Minibinder mutations against a Haladaptatus RCK N-terminal domain

The binder covered a mostly helical face of an RCK N-terminal domain-containing protein from Haladaptatus. Leucines lined the middle of this surface, with charged and polar side chains around its edges.

Target sequence: MSQPWKDTINDARQTGNPDTCIIGGDYVGHEIANRLVNKGVSVALVDTMPPSDPPPELTVHCGASLGLTELRRVNIHEGTTILSVCPEDGVNLLMAQLARTQFGVDRVIARVNDPRRVTAFKDLNIETVDAAAALGRLITERW

The starting design, a 75-residue minibinder: SRRERLREGVEILESAVGEEDPEELPGDYEFEDDDDAFAVALAFTARLFPELRDSVERLAEERDPELAEVLREAR

Computed backbone of the complex, before any changes:
């Protein structure tokens, strides 16, 4: 029988594809990147605001704007999880759809900033994090 | 008009997706209004995923009548 572990090792060494690509989010994106890198996840971060002291394992792609040019430099593939975490819901939806159509990505987790839009994202088969609900829960836990 | 802005946004996205190596991409297209950007993203979804078209049209009819009109015109 073949040696499946050899095939896996060769893919990782030759492709350099990330496990996760984080799109936008400024300080929120930086925090997610740091947490995932600390867990040993292969992470690419695409944003317009670069982190000031990124861990050396973090791949950072900074451009003047978010778009397909920046995403193509990341080597996203269908096994990459996309975290679309901008403060603008339309950008998050657009990035999710671009990732799915252009790179065949199966999994996108989108930050949803306006809770009235959560059902729209879910109806489109996009995993969501309701930012207002999450932050409201954490703050009231301290009250 | 808002309808004209929405049609233009959808055209830009469709053009960018069709190009193999575009310089200006949908992420570079900035809307003044976050609701406009979201509407264009919904229209884009309906064009790329026919199985989601009914869901997008339903959302538009309930929440964004101008988008619903743009979607009907695009058929």
């Amino acid at each position: 029988m073949s040696q499946p572990w050899k095939d896996t090792i060769n893919d990782a060494r030759q492709t350099g594809n990330p496990d996760t690509c984080i799109i936008g989010g400024d300080y929120v994106g930086h925090e997610i990147a740091n947490r995932l890198v600390n867990k040993g996840v292969s992470v690419a971060l695409v944003d317009t605001m670069p982190p000031s002291d990124p861990p050396p394992e973090l791949t950072v792609h900074c451009g003047a704007s978010l778009g397909l040019t920046e995403l193509r430099r990341v080597n996203i593939h269908e096994g990459t999880t996309i975290l679309s975490v901008c403060p603008e819901d339309g950008v998050n939806l657009l990035m999710a759809q671009l990732a799915r159509t252009q790179f065949g990505v199966d999994r996108v987790i989108a930050r949803v900033n306006d809770p009235r839009r959560v059902t729209a994202f879910k109806d489109l088969n996009i995993e969501t994090v309701d930012a207002a609900a999450a932050l409201g829960r954490l703050i009231t836990e301290r009250w | 008009s808002r309808r004209e802005r929405l049609r233009e946004g959808v055209e830009i996205l469709e053009s960018a997706v069709g190009e193999e190596d575009p310089e200006e991409l949908p992420g570079d297209y900035e809307f003044e209004d976050d609701d406009d950007a979201f509407a264009v993203a919904l229209a884009f979804t309906a064009r790329l995923f026919p199985e989601l078209r009914d869901s997008v049209e339903r959302l538009a009819e309930e929440r964004d009548p101008e988008l619903a009109e743009v979607l009907r015109e695009a058929r």

Binder helix 2 lay across target G90, L93, L94 and Q97, while helix 3 reached A120 and L124. Below, residues numbered under 65 are the binder's and the rest are the target's. All structures, and every gain, loss or lack of change, were computed rather than measured. Each variant was made from, and compared with, the best design so far, called the working design.

The first variant was E19→D + A37→P + L52→H. Loop residue E19 had grazed target R72, A37 in helix 2 had rested on G90, and L52 in helix 3 on L124. Predicted binding was severely impaired, and no reliable pose emerged. Proline may have distorted the helix, or histidine suited the leucine contact poorly, but the effects could not be separated.

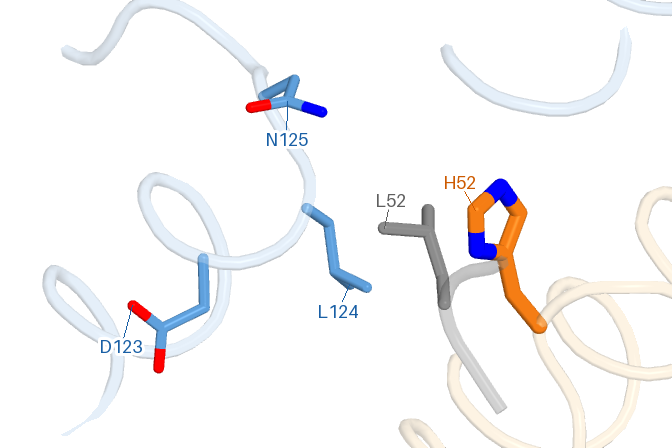
L52→H, overlaid on the earlier pose near target D123, L124 and N125, with the old side chain gray, the new one orange and target residues blue. The close-ups each come from a single predicted structure, whose polar contacts are dashed; the text goes by what most predictions agree on, which may be fewer bonds.

In L25→F + A41→F + L42→Y, loop residue L25 had touched target G67, L68 and T69, while in helix 2 A41 had met L93 and L94, and L42 had met L93. The combination greatly weakened predicted binding. Again the binder could not be placed with confidence. Three bulky rings may have overcrowded the interface, particularly where alanine had fitted.

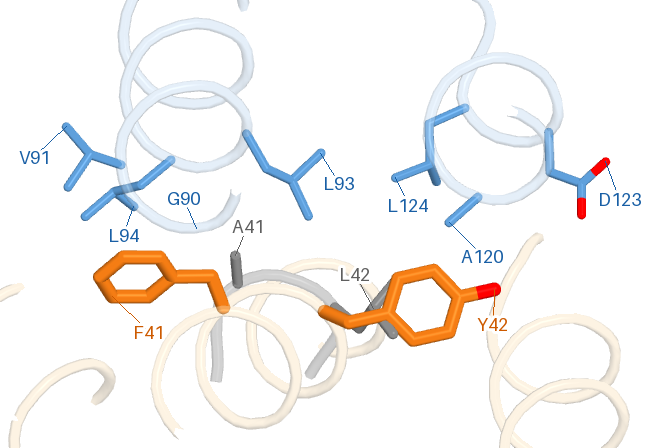
A41→F + L42→Y near target G90, V91, L93 and L94.

L42→V + L52→E + L59→E replaced leucines that had contacted target L93, L124 and A120, respectively. The computed result was weaker binding than the working design's. V42 hardly reached L93. E52 kept L124 and hydrogen-bonded to N125, but E59, still on A120, sat near the like-charged D123. Lost packing and charge repulsion were both plausible causes.

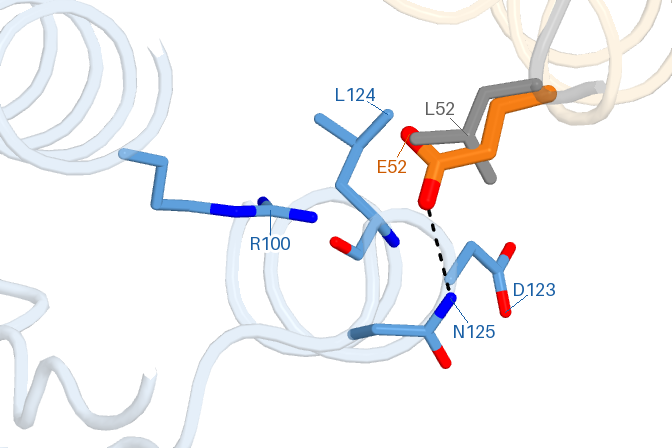
L52→E near target R100, D123, L124 and N125.

A37→V enlarged the helix 2 side chain that had touched only target G90. Binding under this mutation was predicted to improve. Valine reached V91 as well, probably filling space left beside the glycine, although binder T45 lost contact with L124. The variant became the working design.

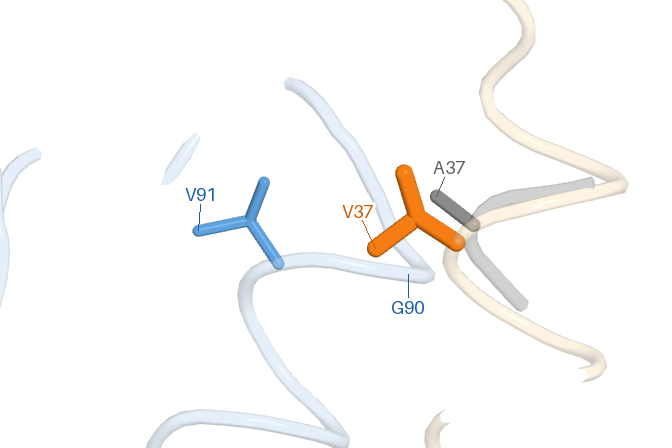
A37→V beside target G90 and V91.

F49→L changed the loop residue just after helix 2, which had lain against target R100 and T101. It improved modelled binding and was carried forward. Leucine kept only T101, but binder V17 gained L68, R63 hydrogen-bonded to T119, and D34 no longer sat unfavorably near target D89. The smaller side chain may have let the whole binder settle better.

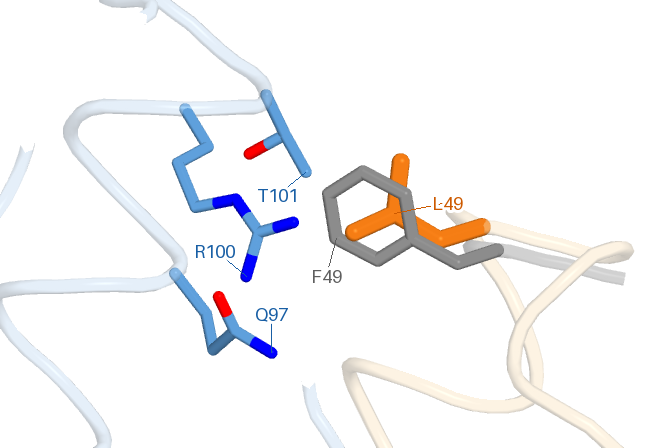
F49→L near target Q97, R100 and T101.

L59→Y replaced a helix 3 leucine that by then touched both target A120 and L124. Predicted binding was about the same, so the working design stood. Tyrosine retained only A120, and binder R63 lost its bond to T119. The ring was apparently tolerated without adding anything useful.

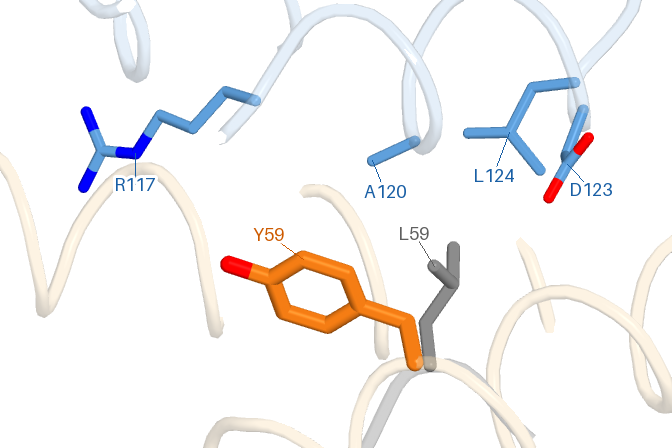
L59→Y near target R117, A120, D123 and L124.

Next came L25→M + R47→L + L48→Y. L25 had packed against target G67 and L68; in helix 2, R47 had made no lasting contact and L48 had touched T101. Predicted binding was improved, and all three mutations entered the working design. M25 only brushed T69, L47 stayed clear of the target, and Y48 remained on T101. These contacts did not explain the gain, and no single mutation could be credited.

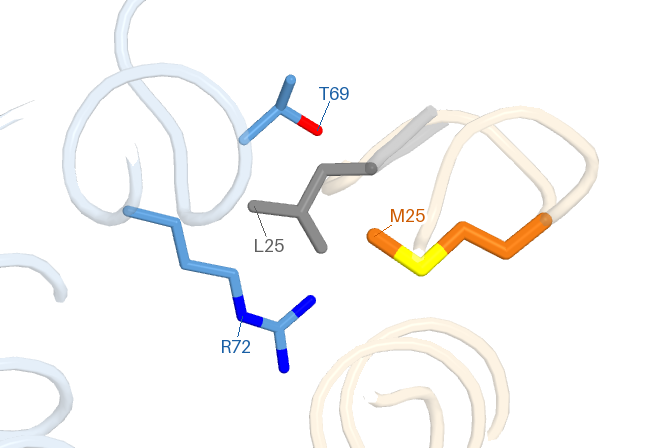
L25→M near target T69 and R72, with the old binder overlaid on the new pose.

F44→S removed a helix 2 ring that had spanned target Q97, L98 and T101. The mutation sharply weakened computed binding. Serine held no steady contact, and new packing by binder M25 on L68 and T45 on Q97 did not compensate. A small polar group probably left this patch uncovered.

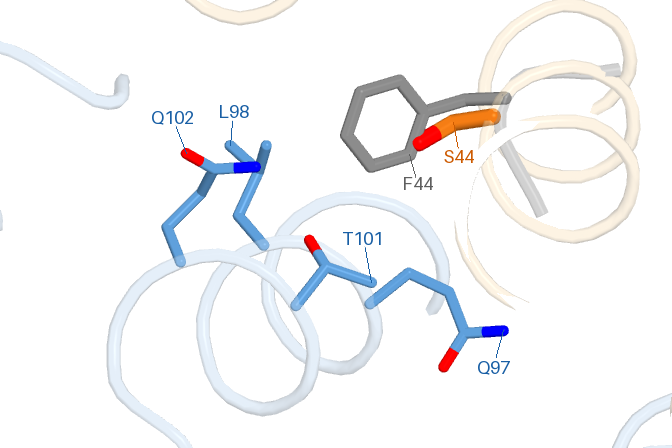
F44→S near target Q97, L98, T101 and Q102.

In E24→D + L52→Y + R63→N, loop residue E24 had lacked a stable contact, L52 had touched target L124, and R63 in helix 3 had hydrogen-bonded to T119 and the R116 backbone. The prediction was essentially unchanged, and the variant was not kept. D24 grazed T69, and N63 lost both bonds. Y52 packed against L124 and N125 and hydrogen-bonded to R100 and N125, while binder L59 lost L124. Gains and losses may have balanced.

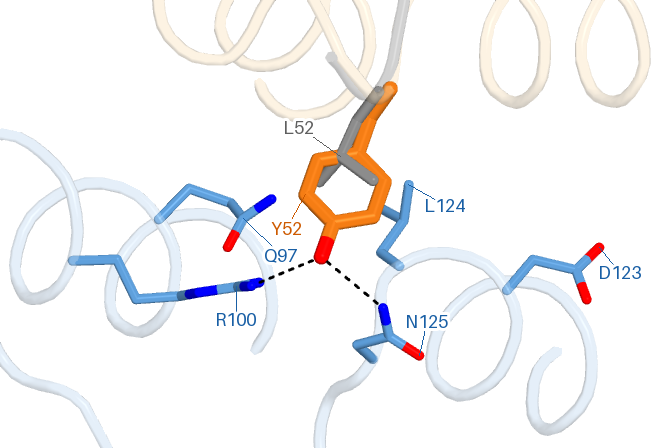
L52→Y near target R100, L124 and N125.

F38→L shrank a helix 2 residue nestled among target D89, G90, L93, R117 and F121. Modelled binding was impaired. Leucine kept all but D89, which now lay against the like-charged binder D34. The broad ring likely filled this site better and may have helped keep the two acids apart.

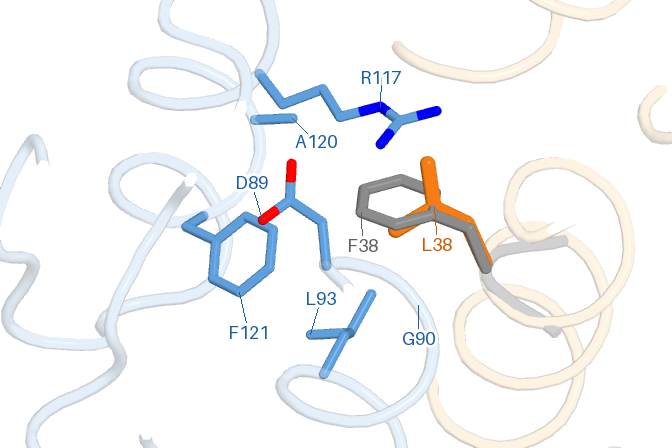
F38→L among target D89, G90, L93, R117 and F121.

F38→L + Y48→L + R58→H paired that mutation with changes to Y48, which had rested on target T101, and R58 in helix 3, which had formed a salt bridge with D123. Together they greatly weakened predicted binding. L38 lost D89 and F121, L48 scarcely met T101, and H58 made no bridge. The drop exceeded that of F38→L alone, suggesting that at least one of the added mutations also hurt.

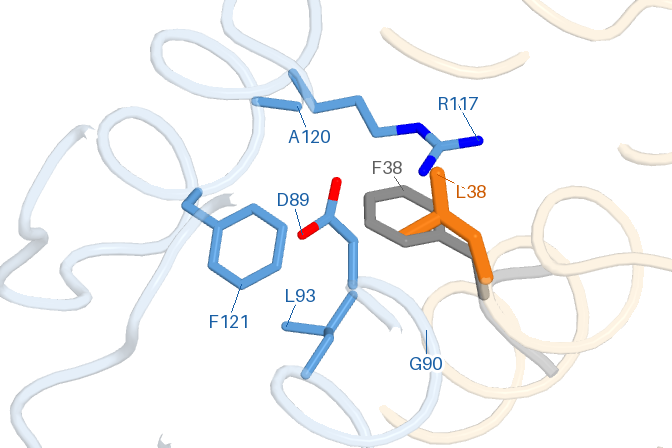
F38→L near target L93, R117 and F121.

D34→T + V37→I + R58→K altered three contacting residues. D34, at the start of helix 2, had touched target E88, hydrogen-bonded to the backbone of D89, G90 and V91, and paired with R117. V37 had met G90, V91 and L94, and R58 had bridged to D123. The computed call was weaker binding. T34 kept only E88, I37 lost L94, and K58 made no steady contact despite its charge. Losing the aspartate's network was a plausible cause, though it was not tested alone.

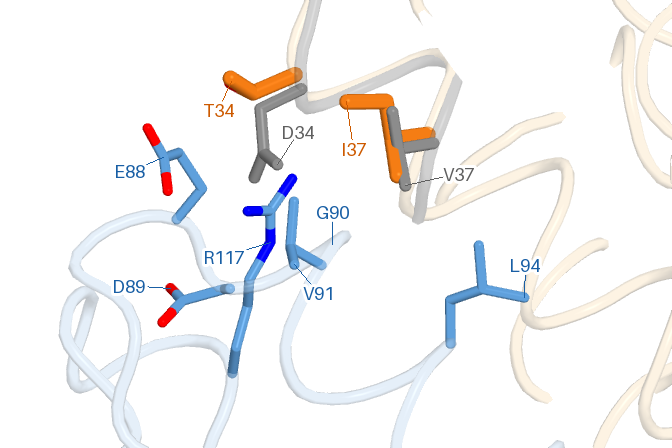
D34→T + V37→I near target D89, G90, V91, L94 and R117.

L52→I swapped the leucine on target L124 for its isomer. Predicted binding was severely impaired. Isoleucine made only glancing contact with Q97 and L124, and binder F44 lost Q97, though F38 gained A120 and T45 gained Q97. Branching next to the backbone may have spoiled the reach to L124 or disturbed helix 3.

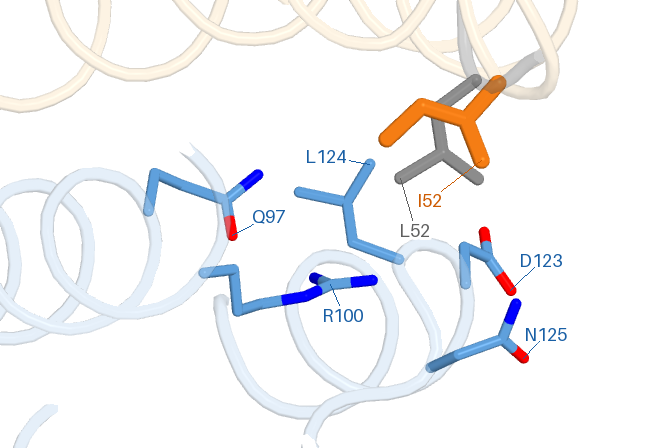
L52→I near target Q97 and L124.

L52→Y alone replaced the same contact with target L124. It had no appreciable effect on predicted binding and was not adopted. Tyrosine again packed on L124 and N125 and bonded to R100 and N125, but binder L59 lost L124 and R63 lost T119. The ring appeared to preserve the reach that isoleucine lacked, with its extra bonds offset elsewhere.

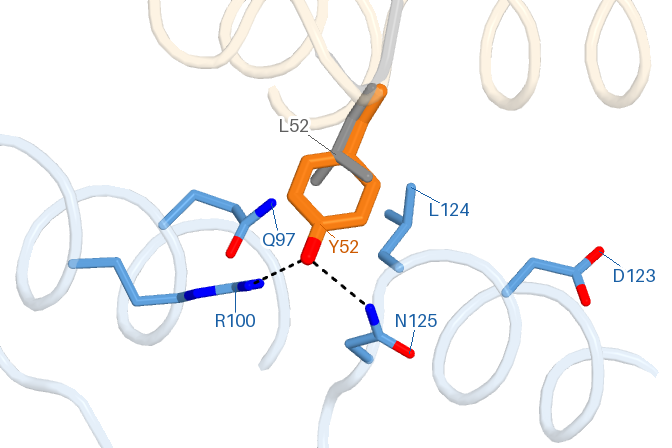
L52→Y near target R100, D123, L124 and N125.

E14→R reversed the charge of a helix 1 residue with no steady target contact. Computed binding matched the working design, which stayed in place. Arginine found no partner either, so the charge there probably mattered little.

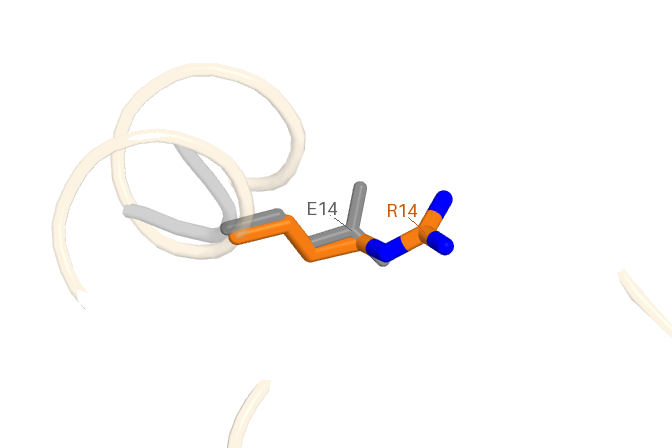
E14→R, with no target residue close enough to draw.

D21→S changed a loop residue that had also stayed off the target. Predicted binding was preserved, and the mutation was not kept. Serine likewise made no lasting contact, consistent with a position outside the interface.

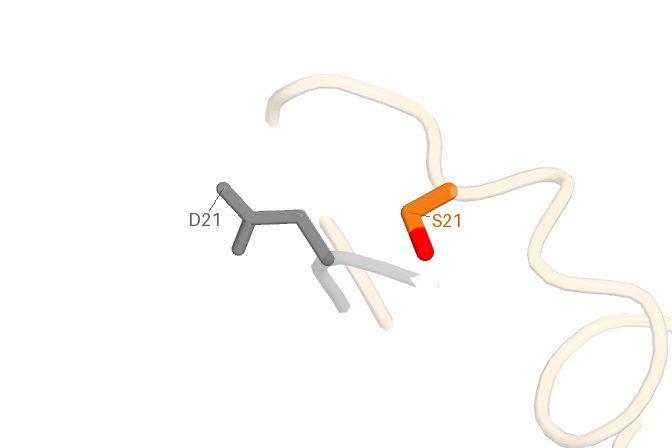
D21→S, with the old binder overlaid on the new pose and no target residue close enough to draw.

The best design overall carried L25→M + A37→V + R47→L + L48→Y + F49→L. It was predicted to bind far better than the start, with a confidently modelled interface.

Final sequence: SRRERLREGVEILESAVGEEDPEEMPGDYEFEDDDDVFAVALAFTALYLPELRDSVERLAEERDPELAEVLREAR

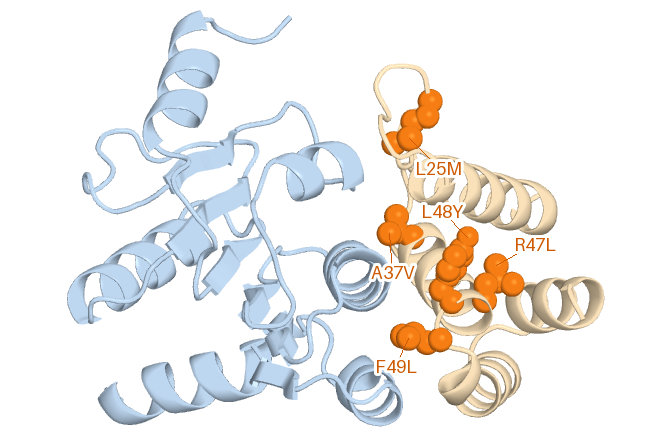
The final complex, with the target pale blue, the binder pale orange and side chains differing from the start as orange spheres.

The predictions favored a closely fitted hydrophobic face on binder helix 2: valine at 37 over target G90 and V91, phenylalanine at 38 between L93 and F121, and phenylalanine at 44 across Q97, L98 and T101. At binder 49 they preferred leucine to phenylalanine, and at 52 they accepted leucine or tyrosine against target L124. The best design also held Y48 on target T101, D34 on the D89 to V91 backbone and R117, and R58 on D123, although these were changed only in combinations.

The predictions argued against leucine at binder 38, serine at 44 and isoleucine at 52. Less certainly, because the mutations came in groups, they disfavored proline at 37, bulky rings at 41 and 42, and an acid at 59 beside target D123.